# Substitutions in a minibinder against a Halomonas integrase arm-type DNA-binding domain

The target was an integrase arm-type DNA-binding domain-containing protein from Halomonas.

Target sequence: MSANNERRPLNQFNVRRLIDTEGWSEVWDTEVSGFHVRKTSKSASYRLSYRHPITHKRHTLTLGRADQIAFRDAKEAAAQTVSMLARQALSQQVEAVYNQCSATNQSS

Starting minibinder: SEETRRELKRLFGEMLRELNPKQREIFERKSKELFEAASRGDERRVVRVQKEIIRSFPLELLDKIHNFGVRAFAIIVLERRAQQ

A model of the two together, with the target as the first chain:
Amino acid sequence: MSANNERRPLNQFNVRRLIDTEGWSEVWDTEVSGFHVRKTSKSASYRLSYRHPITHKRHTLTLGRADQIAFRDAKEAAAQTVSMLARQALSQQVEAVYNQCSATNQSS
Amino acid sequence: SEETRRELKRLFGEMLRELNPKQREIFERKSKELFEAASRGDERRVVRVQKEIIRSFPLELLDKIHNFGVRAFAIIVLERRAQQ
């Protein structure tokens, strides 16, 4: 879990207020894990942070600028991406168990 | 959109530069299989192709390939929503 300053259920209204507020800020959605808005002095972007299921490295994906994509589209894309990631993590857990049991690496 | 296609091409090029010729062939083939399965909603094939990818590459490259896949997936979802 990354360190962050604020978490709340994001919606079009509070994102609009965030964009109109001067300064830097980062607000994390409580509904879609990892989905957040990052605002700098010049722009705001929708982003999705996630952890690689094998390497455990954290990655942050920029979904797009808030002035170019609608909030609901960004949130839905984030939600679908999280769902896809959950599916991938399960597959990788099964593969790790298979490799441990077989003691055979056929991909060399 | 044109900007979406440009971004996908950029991401794909970034990924290919990390790979040797043998790895590029495998990556290109498996990426096509994965995209086609995802486009049809064939969840079982998506899982199968992902397992094949995991077996084909060392851990360092798997991290980069997975990140490319996540970025490409999100871009495609955003494009489809923009068409609605």

All structures and outcomes here came from computed predictions, not from measurements.

## p.Ile54Leu

Binder Ile54, in helix 3, had no consistent target contact. Changing it to leucine left an equally good binder in the prediction, so the starting design remained the running best. The leucine rested against the target's own Ile54, a contact that brought no evident benefit.

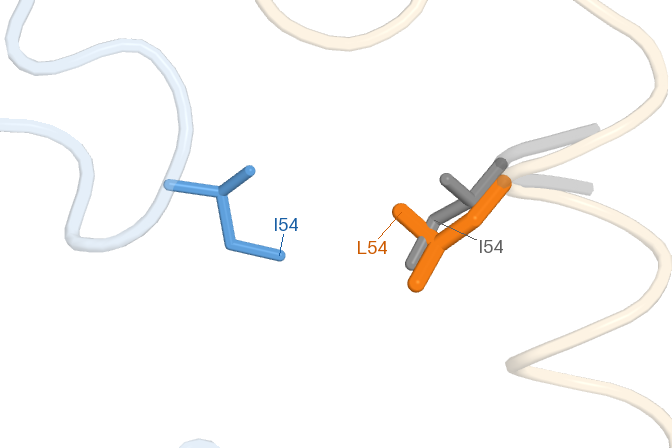
p.Ile54Leu near target Ile54, with the old binder overlaid on the new pose, the old side chain gray, the new one orange and target residues blue. Each close-up shows one of several predicted models, with close polar atoms joined by dashes; the discussion ignores those that don't recur across predictions.

## p.Gln50Asp and p.Phe73Ser

Binder Gln50, in helix 3, grazed target Gln88 and Ser91, while Phe73, in helix 4, lay against target Gln80, Thr81 and Met84. With both replaced, the running best remained by far the better predicted binder. The mutant could not be placed reliably. Losing the aromatic ring was a plausible cause, though the new charge may also have mattered.

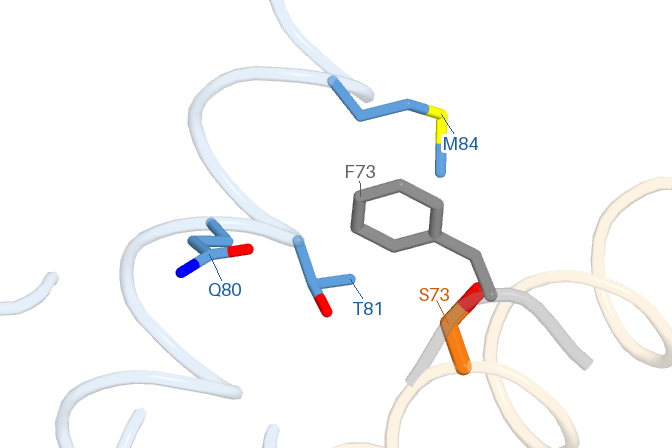
p.Phe73Ser overlaid on the earlier pose, with target Gln80, Thr81 and Met84.

## p.Lys51Arg and p.Leu78Ile

Binder Lys51, in helix 3, had no regular partner; Leu78, in helix 4, touched target Leu63, Ile69, Asp73 and Ala77. After these substitutions, the modelled interface was plausibly as stable as before, and neither was kept. Arg51 also found no partner, while Ile78 retained all but the Asp73 contact, suggesting that this mostly nonpolar patch accepted either isomer.

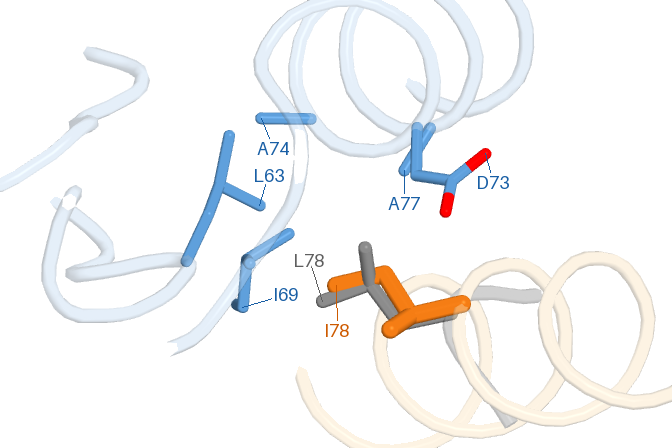
p.Leu78Ile with target Leu63, Ile69, Asp73 and Ala77.

## p.Gln50His and p.Ala74Met

Binder Gln50 skimmed target Gln88 and Ser91, and Ala74, in helix 4, just reached target Leu61, Leu63, Ala77 and Thr81. The two substitutions left a weaker predicted binder and were dropped. No dependable pose emerged. Methionine may have crowded the space around the small alanine, but its effect could not be separated from the histidine's.

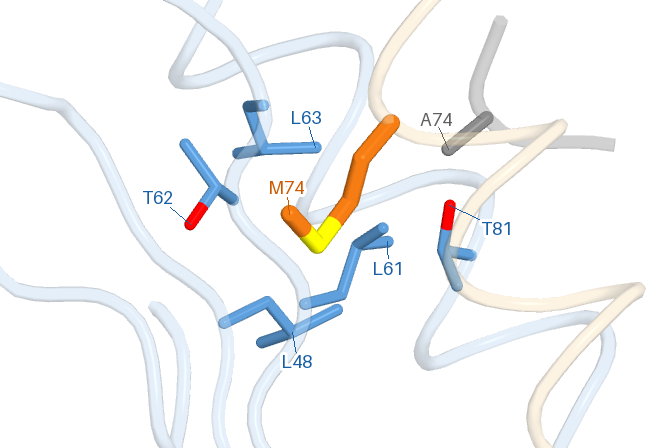
p.Ala74Met overlaid on the earlier pose, near target Leu61, Leu63 and Thr81.

## p.Leu78Val

This mutant shortened binder Leu78, which contacted target Leu63, Ile69, Asp73 and Ala77. The running best was predicted to remain the better binder. The mutant's placement was uncertain; valine, one carbon smaller than leucine or isoleucine, perhaps covered too little of the patch.

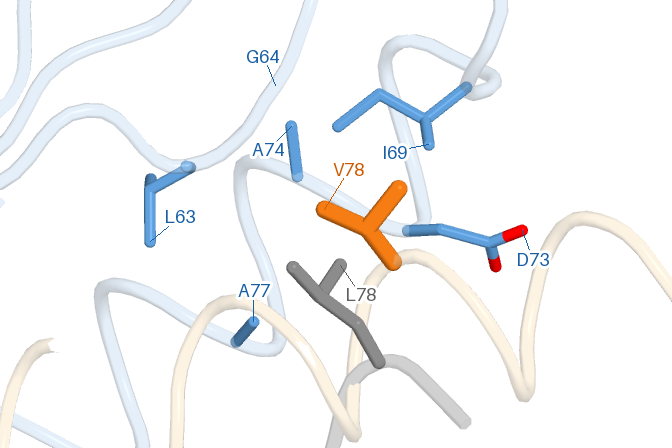
p.Leu78Val overlaid on the earlier pose, near target Leu63, Ile69, Asp73 and Ala77.

## p.Ala72Asn and p.Phe73Tyr

In binder helix 4, Ala72 made no lasting target contact, while Phe73 sat against target Gln80, Thr81 and Met84. The computed interface after these substitutions was plausibly far more stable, and the mutant became the running best.

Tyr73 stayed against target Thr81 and Met84 and hydrogen-bonded to Gln80; Asn72 had no steady partner. The pose shifted, bringing binder Val46 onto target Met84 and giving binder Lys51 a hydrogen bond to Ser91 and a salt bridge to Glu95. Binder Leu59 loosened from target Thr55, and binder Arg81 lost its salt bridge to Asp73. A ring with a polar tip seemed suited to this mixed surface, although neither substitution was tested alone.

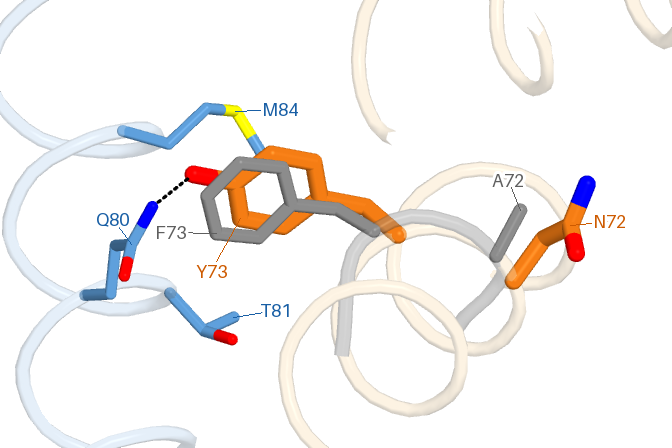
p.Phe73Tyr and p.Ala72Asn with target Gln80, Thr81 and Met84.

## p.Gln50Phe

Binder Gln50 now brushed target Met84 and Gln88. Replacing it with phenylalanine gave a stronger predicted binder, which became the running best, with Asn72 and Tyr73 carried along. The ring settled against both residues, and binder Ile54 gained contact with target Gln92. Phenylalanine probably buried surface that glutamine had covered only loosely.

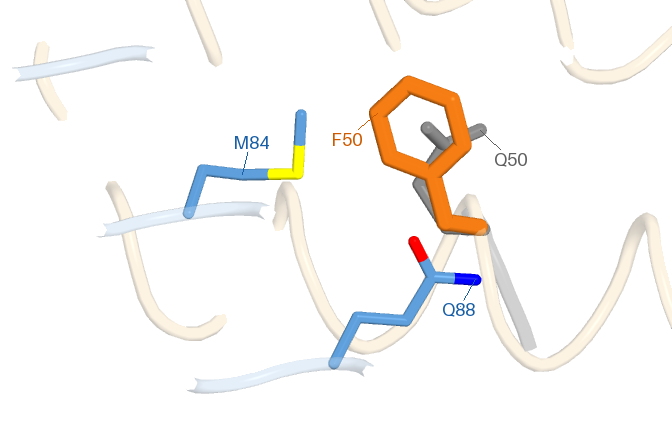
p.Gln50Phe with target Met84 and Gln88.

## p.Arg71Phe

Binder Arg71, in helix 4, lightly touched target Leu61 and Thr62. Against the phenylalanine mutant, the running best was expected to be much the better binder. The pose moved, leaving Phe71 grazing target Val94. Binder Glu43 lost a hydrogen bond to target Gln80, and binder Val46 and Ile54 came away from Met84 and Gln92. Arginine may have helped set the orientation, though its faint contacts did not explain how.

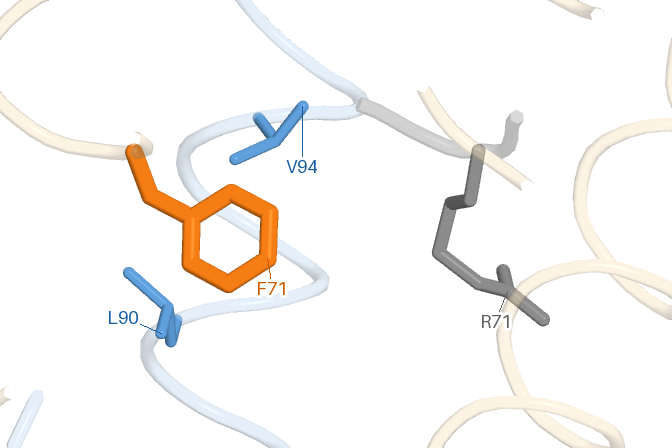
p.Arg71Phe with target Leu90 and Val94, the old binder overlaid on the new pose.

## p.Val77Met

Binder Val77, in helix 4, nestled against target Ala77 and Gln80. With methionine there, the modelled interface was plausibly far less stable, so valine stayed. Met77 touched the same residues, but binder Glu43 and Tyr73 lost their hydrogen bonds to target Gln80, and binder Val46 left Met84. The longer side chain probably disturbed the arrangement around Gln80.

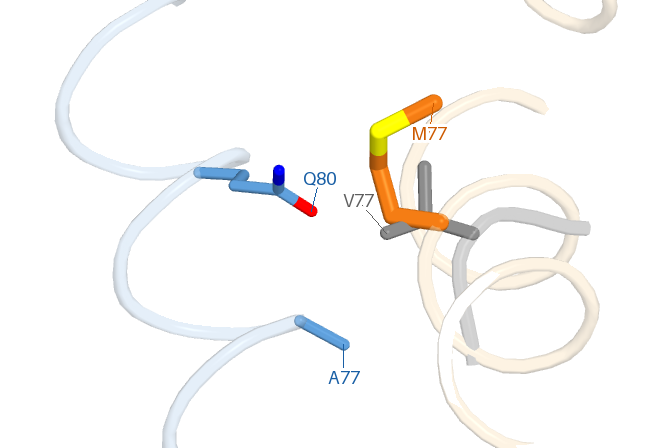
p.Val77Met with target Ala77 and Gln80.

## p.Tyr73Lys

Binder Tyr73 hydrogen-bonded to target Gln80 and lay across Gln80, Thr81 and Met84. Lysine left a far weaker predicted binder and was discarded. The mutant had no trustworthy pose. A flexible, charged chain was presumably a poor replacement for the ring's broad face.

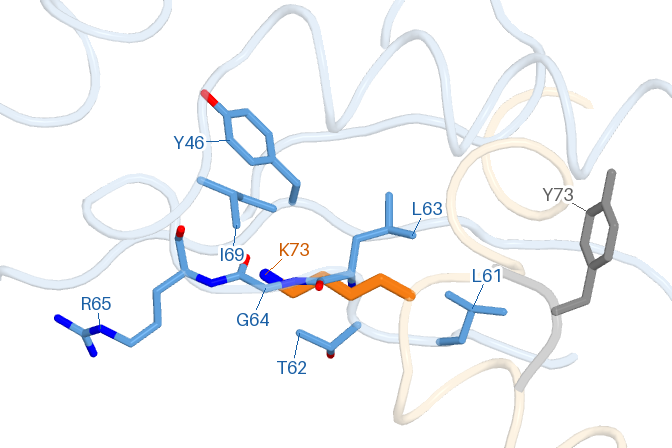
p.Tyr73Lys overlaid on the earlier pose, with target Tyr46, Leu61, Leu63, Arg65 and Ile69.

## p.Glu43Lys and p.Val70Ile

Binder Glu43, in helix 3, hydrogen-bonded to target Gln80, and Val70, in helix 4, touched target Tyr50 and Leu85. The running best was predicted to outperform this double mutant by a wide margin. The binding geometry was unresolved. Charge reversal, crowding by isoleucine's extra carbon, or both could have been responsible.

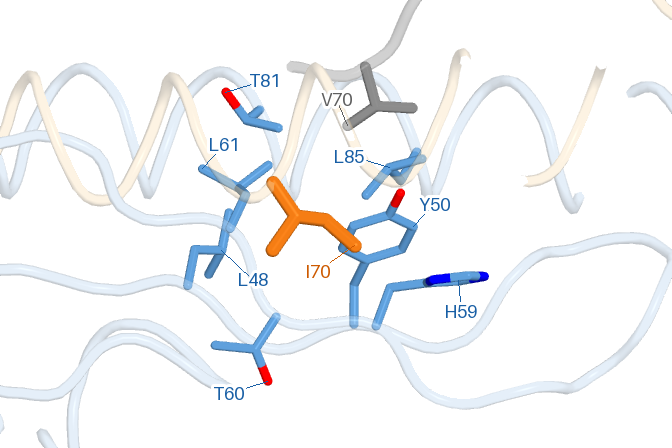
p.Val70Ile overlaid on the earlier pose, near target Tyr50, Leu61 and Leu85.

## p.Phe50His and p.Leu59Phe

Binder Phe50 covered target Met84 and Gln88, while Leu59, in helix 4, grazed target Ile54 and Thr55. After both substitutions, the computed interface was plausibly much less stable, and neither was retained. His50 kept the same partners and Phe59 made fuller contact, yet binder Tyr73 lost its hydrogen bond and packing with target Gln80. Either substitution might have nudged the helices out of position.

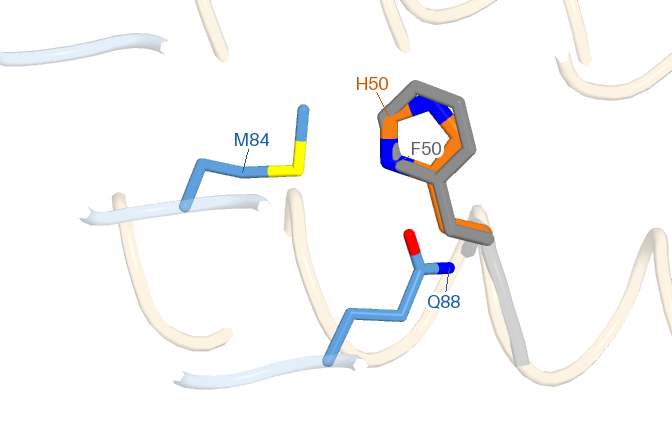
p.Phe50His with target Met84 and Gln88.

## p.Glu43Asp

This substitution shortened binder Glu43, a hydrogen-bond partner of target Gln80, while preserving its charge. It left a binder predicted to be about equally good, so the running best stood. Asp43 only skimmed target Gln80 and Arg87, suggesting that this particular hydrogen bond was dispensable.

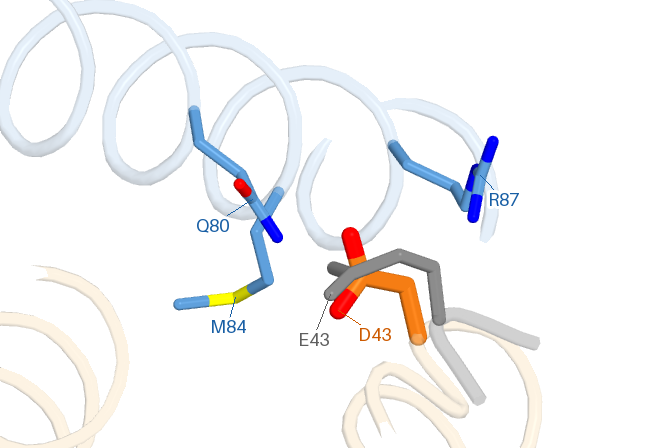
p.Glu43Asp with target Gln80, Met84 and Arg87.

## p.Val46Trp

Binder Val46, in helix 3, leaned on target Met84. Compared with the tryptophan mutant, the running best remained the far better binder in the model. Trp46 still touched Met84, but binder Phe50 lost hold of target Met84 and Gln88, and binder Glu43 moved from Gln80 to Ser83 and Met84. The bulky indole apparently displaced its neighbours.

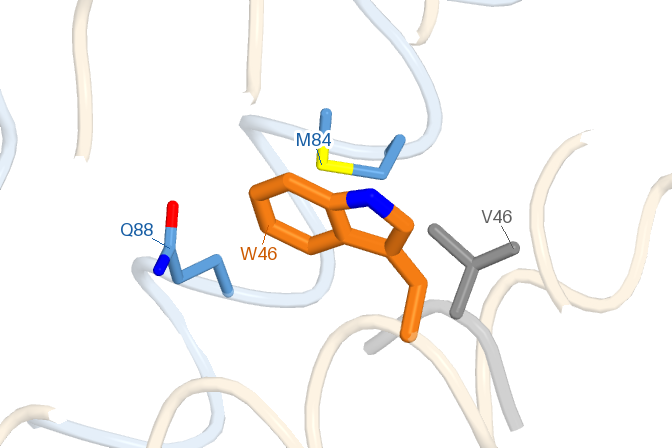
p.Val46Trp with target Met84 and Gln88.

## p.Leu78Gly

Binder Leu78 now rested on target Ile69, Asp73 and Ala77. With glycine, the predicted interface was plausibly far less stable, and leucine was kept. No convincing pose was found. Removing the side chain likely uncovered the nonpolar patch, and glycine's flexibility may also have loosened the helix.

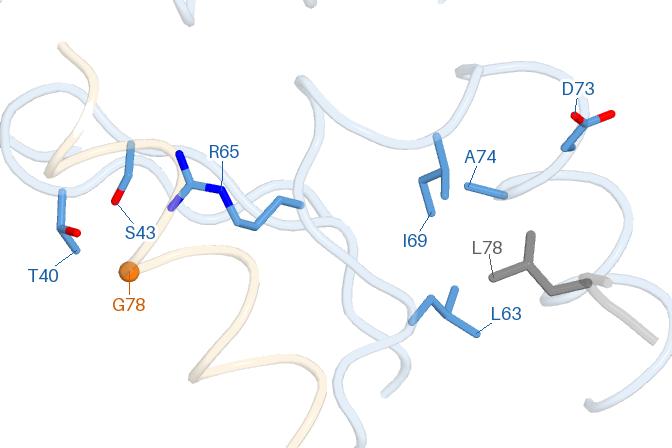
p.Leu78Gly overlaid on the earlier pose, with target Leu63, Ile69 and Asp73.

## p.Phe50Met and p.Leu59His

Binder Phe50 pressed against target Met84 and Gln88, and Leu59 just reached target Ile54 and Thr55. These substitutions left a much weaker binder in the prediction and were not carried forward. Met50 retained only Met84, and His59 brushed only target Ile54. Binder Glu43 and Tyr73 lost their hydrogen bonds to target Gln80. The missing phenyl ring may have contributed, but His59 could not be ruled out.

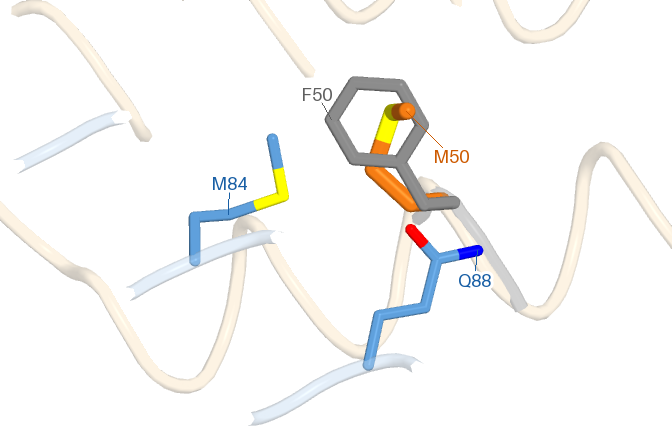
p.Phe50Met with target Met84 and Gln88.

## p.Arg71Glu and p.Leu78Phe

Binder Arg71 lay at the edge of target Leu61 and Thr62, while Leu78 contacted target Ile69, Asp73 and Ala77. The running best was expected to bind far better than this mutant, which could not be positioned with confidence. Phenylalanine may have been too large for the patch, or the charge reversal may have upset the orientation.

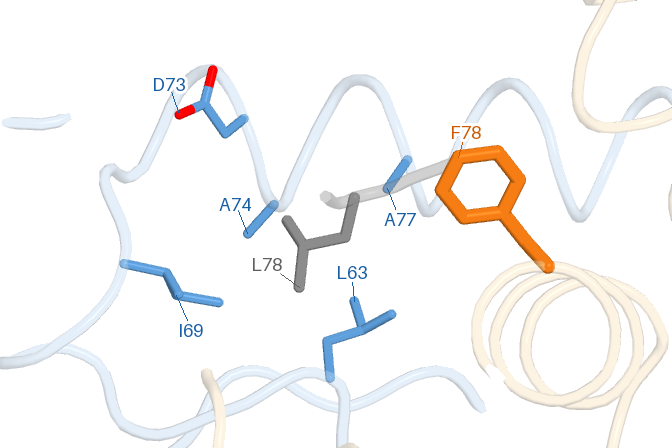
p.Leu78Phe overlaid on the earlier pose, with target Leu63, Ile69, Asp73 and Ala77.

## p.Glu43Arg

Binder Glu43, hydrogen-bonded to target Gln80, was exchanged for a long, positive side chain. The modelled interface was plausibly far less stable, and glutamate stayed. The pose was uncertain, but repulsion from nearby target Arg87 would fit this result, the lysine-containing mutant and the tolerance of aspartate.

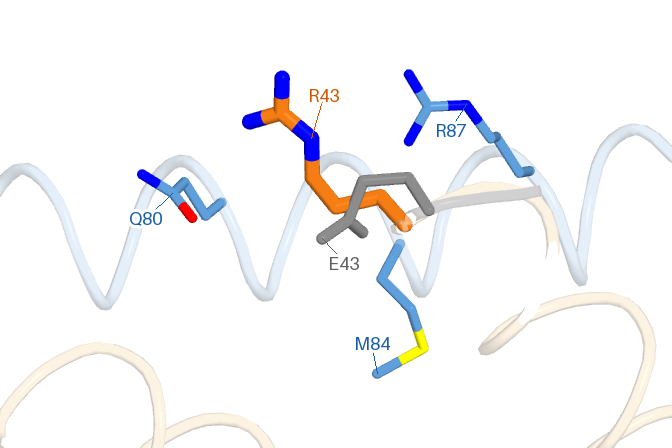
p.Glu43Arg with target Gln80, Met84 and Arg87.

## The design with p.Gln50Phe, p.Ala72Asn and p.Phe73Tyr

The overall best carried these three substitutions. It had a confidently modelled interface and was predicted to bind far better than the starting design.

Final sequence: SEETRRELKRLFGEMLRELNPKQREIFERKSKELFEAASRGDERRVVRVFKEIIRSFPLELLDKIHNFGVRNYAIIVLERRAQQ

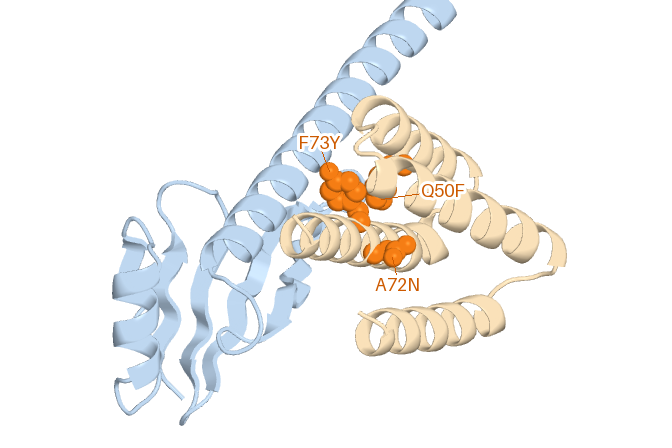
The final complex, with the target pale blue, the binder pale orange and side chains that differ from the start as orange spheres.

## What this target wanted from a binder

The predictions favored close packing of binder helices 3 and 4 around target Gln80, Met84 and Gln88. Binder position 73 did best with tyrosine, introduced alongside Asn72, whose role was never isolated. The tyrosine covered target Thr81 and Met84 and hydrogen-bonded to Gln80. At binder position 50, phenylalanine was favored for spanning Met84 and Gln88.

Around these rings, the models preferred modest aliphatic side chains: valine at binder positions 46 and 77, and leucine or isoleucine at 78. They also favored an acidic residue at 43 and keeping arginine at 71. Binder Asp63, His66 and Asn67 hydrogen-bonded to the target's Tyr50 to His59 stretch but were never varied, while the packing residues Val70 and Ala74 were changed only in double mutants.

The predictions argued against extra bulk at binder positions 46 and 77, shrinking 78, losing the ring at 73 and placing a positive charge at 43. Keeping a local contact was not enough: several mutants did so while losing contacts elsewhere, and were predicted to bind far more weakly.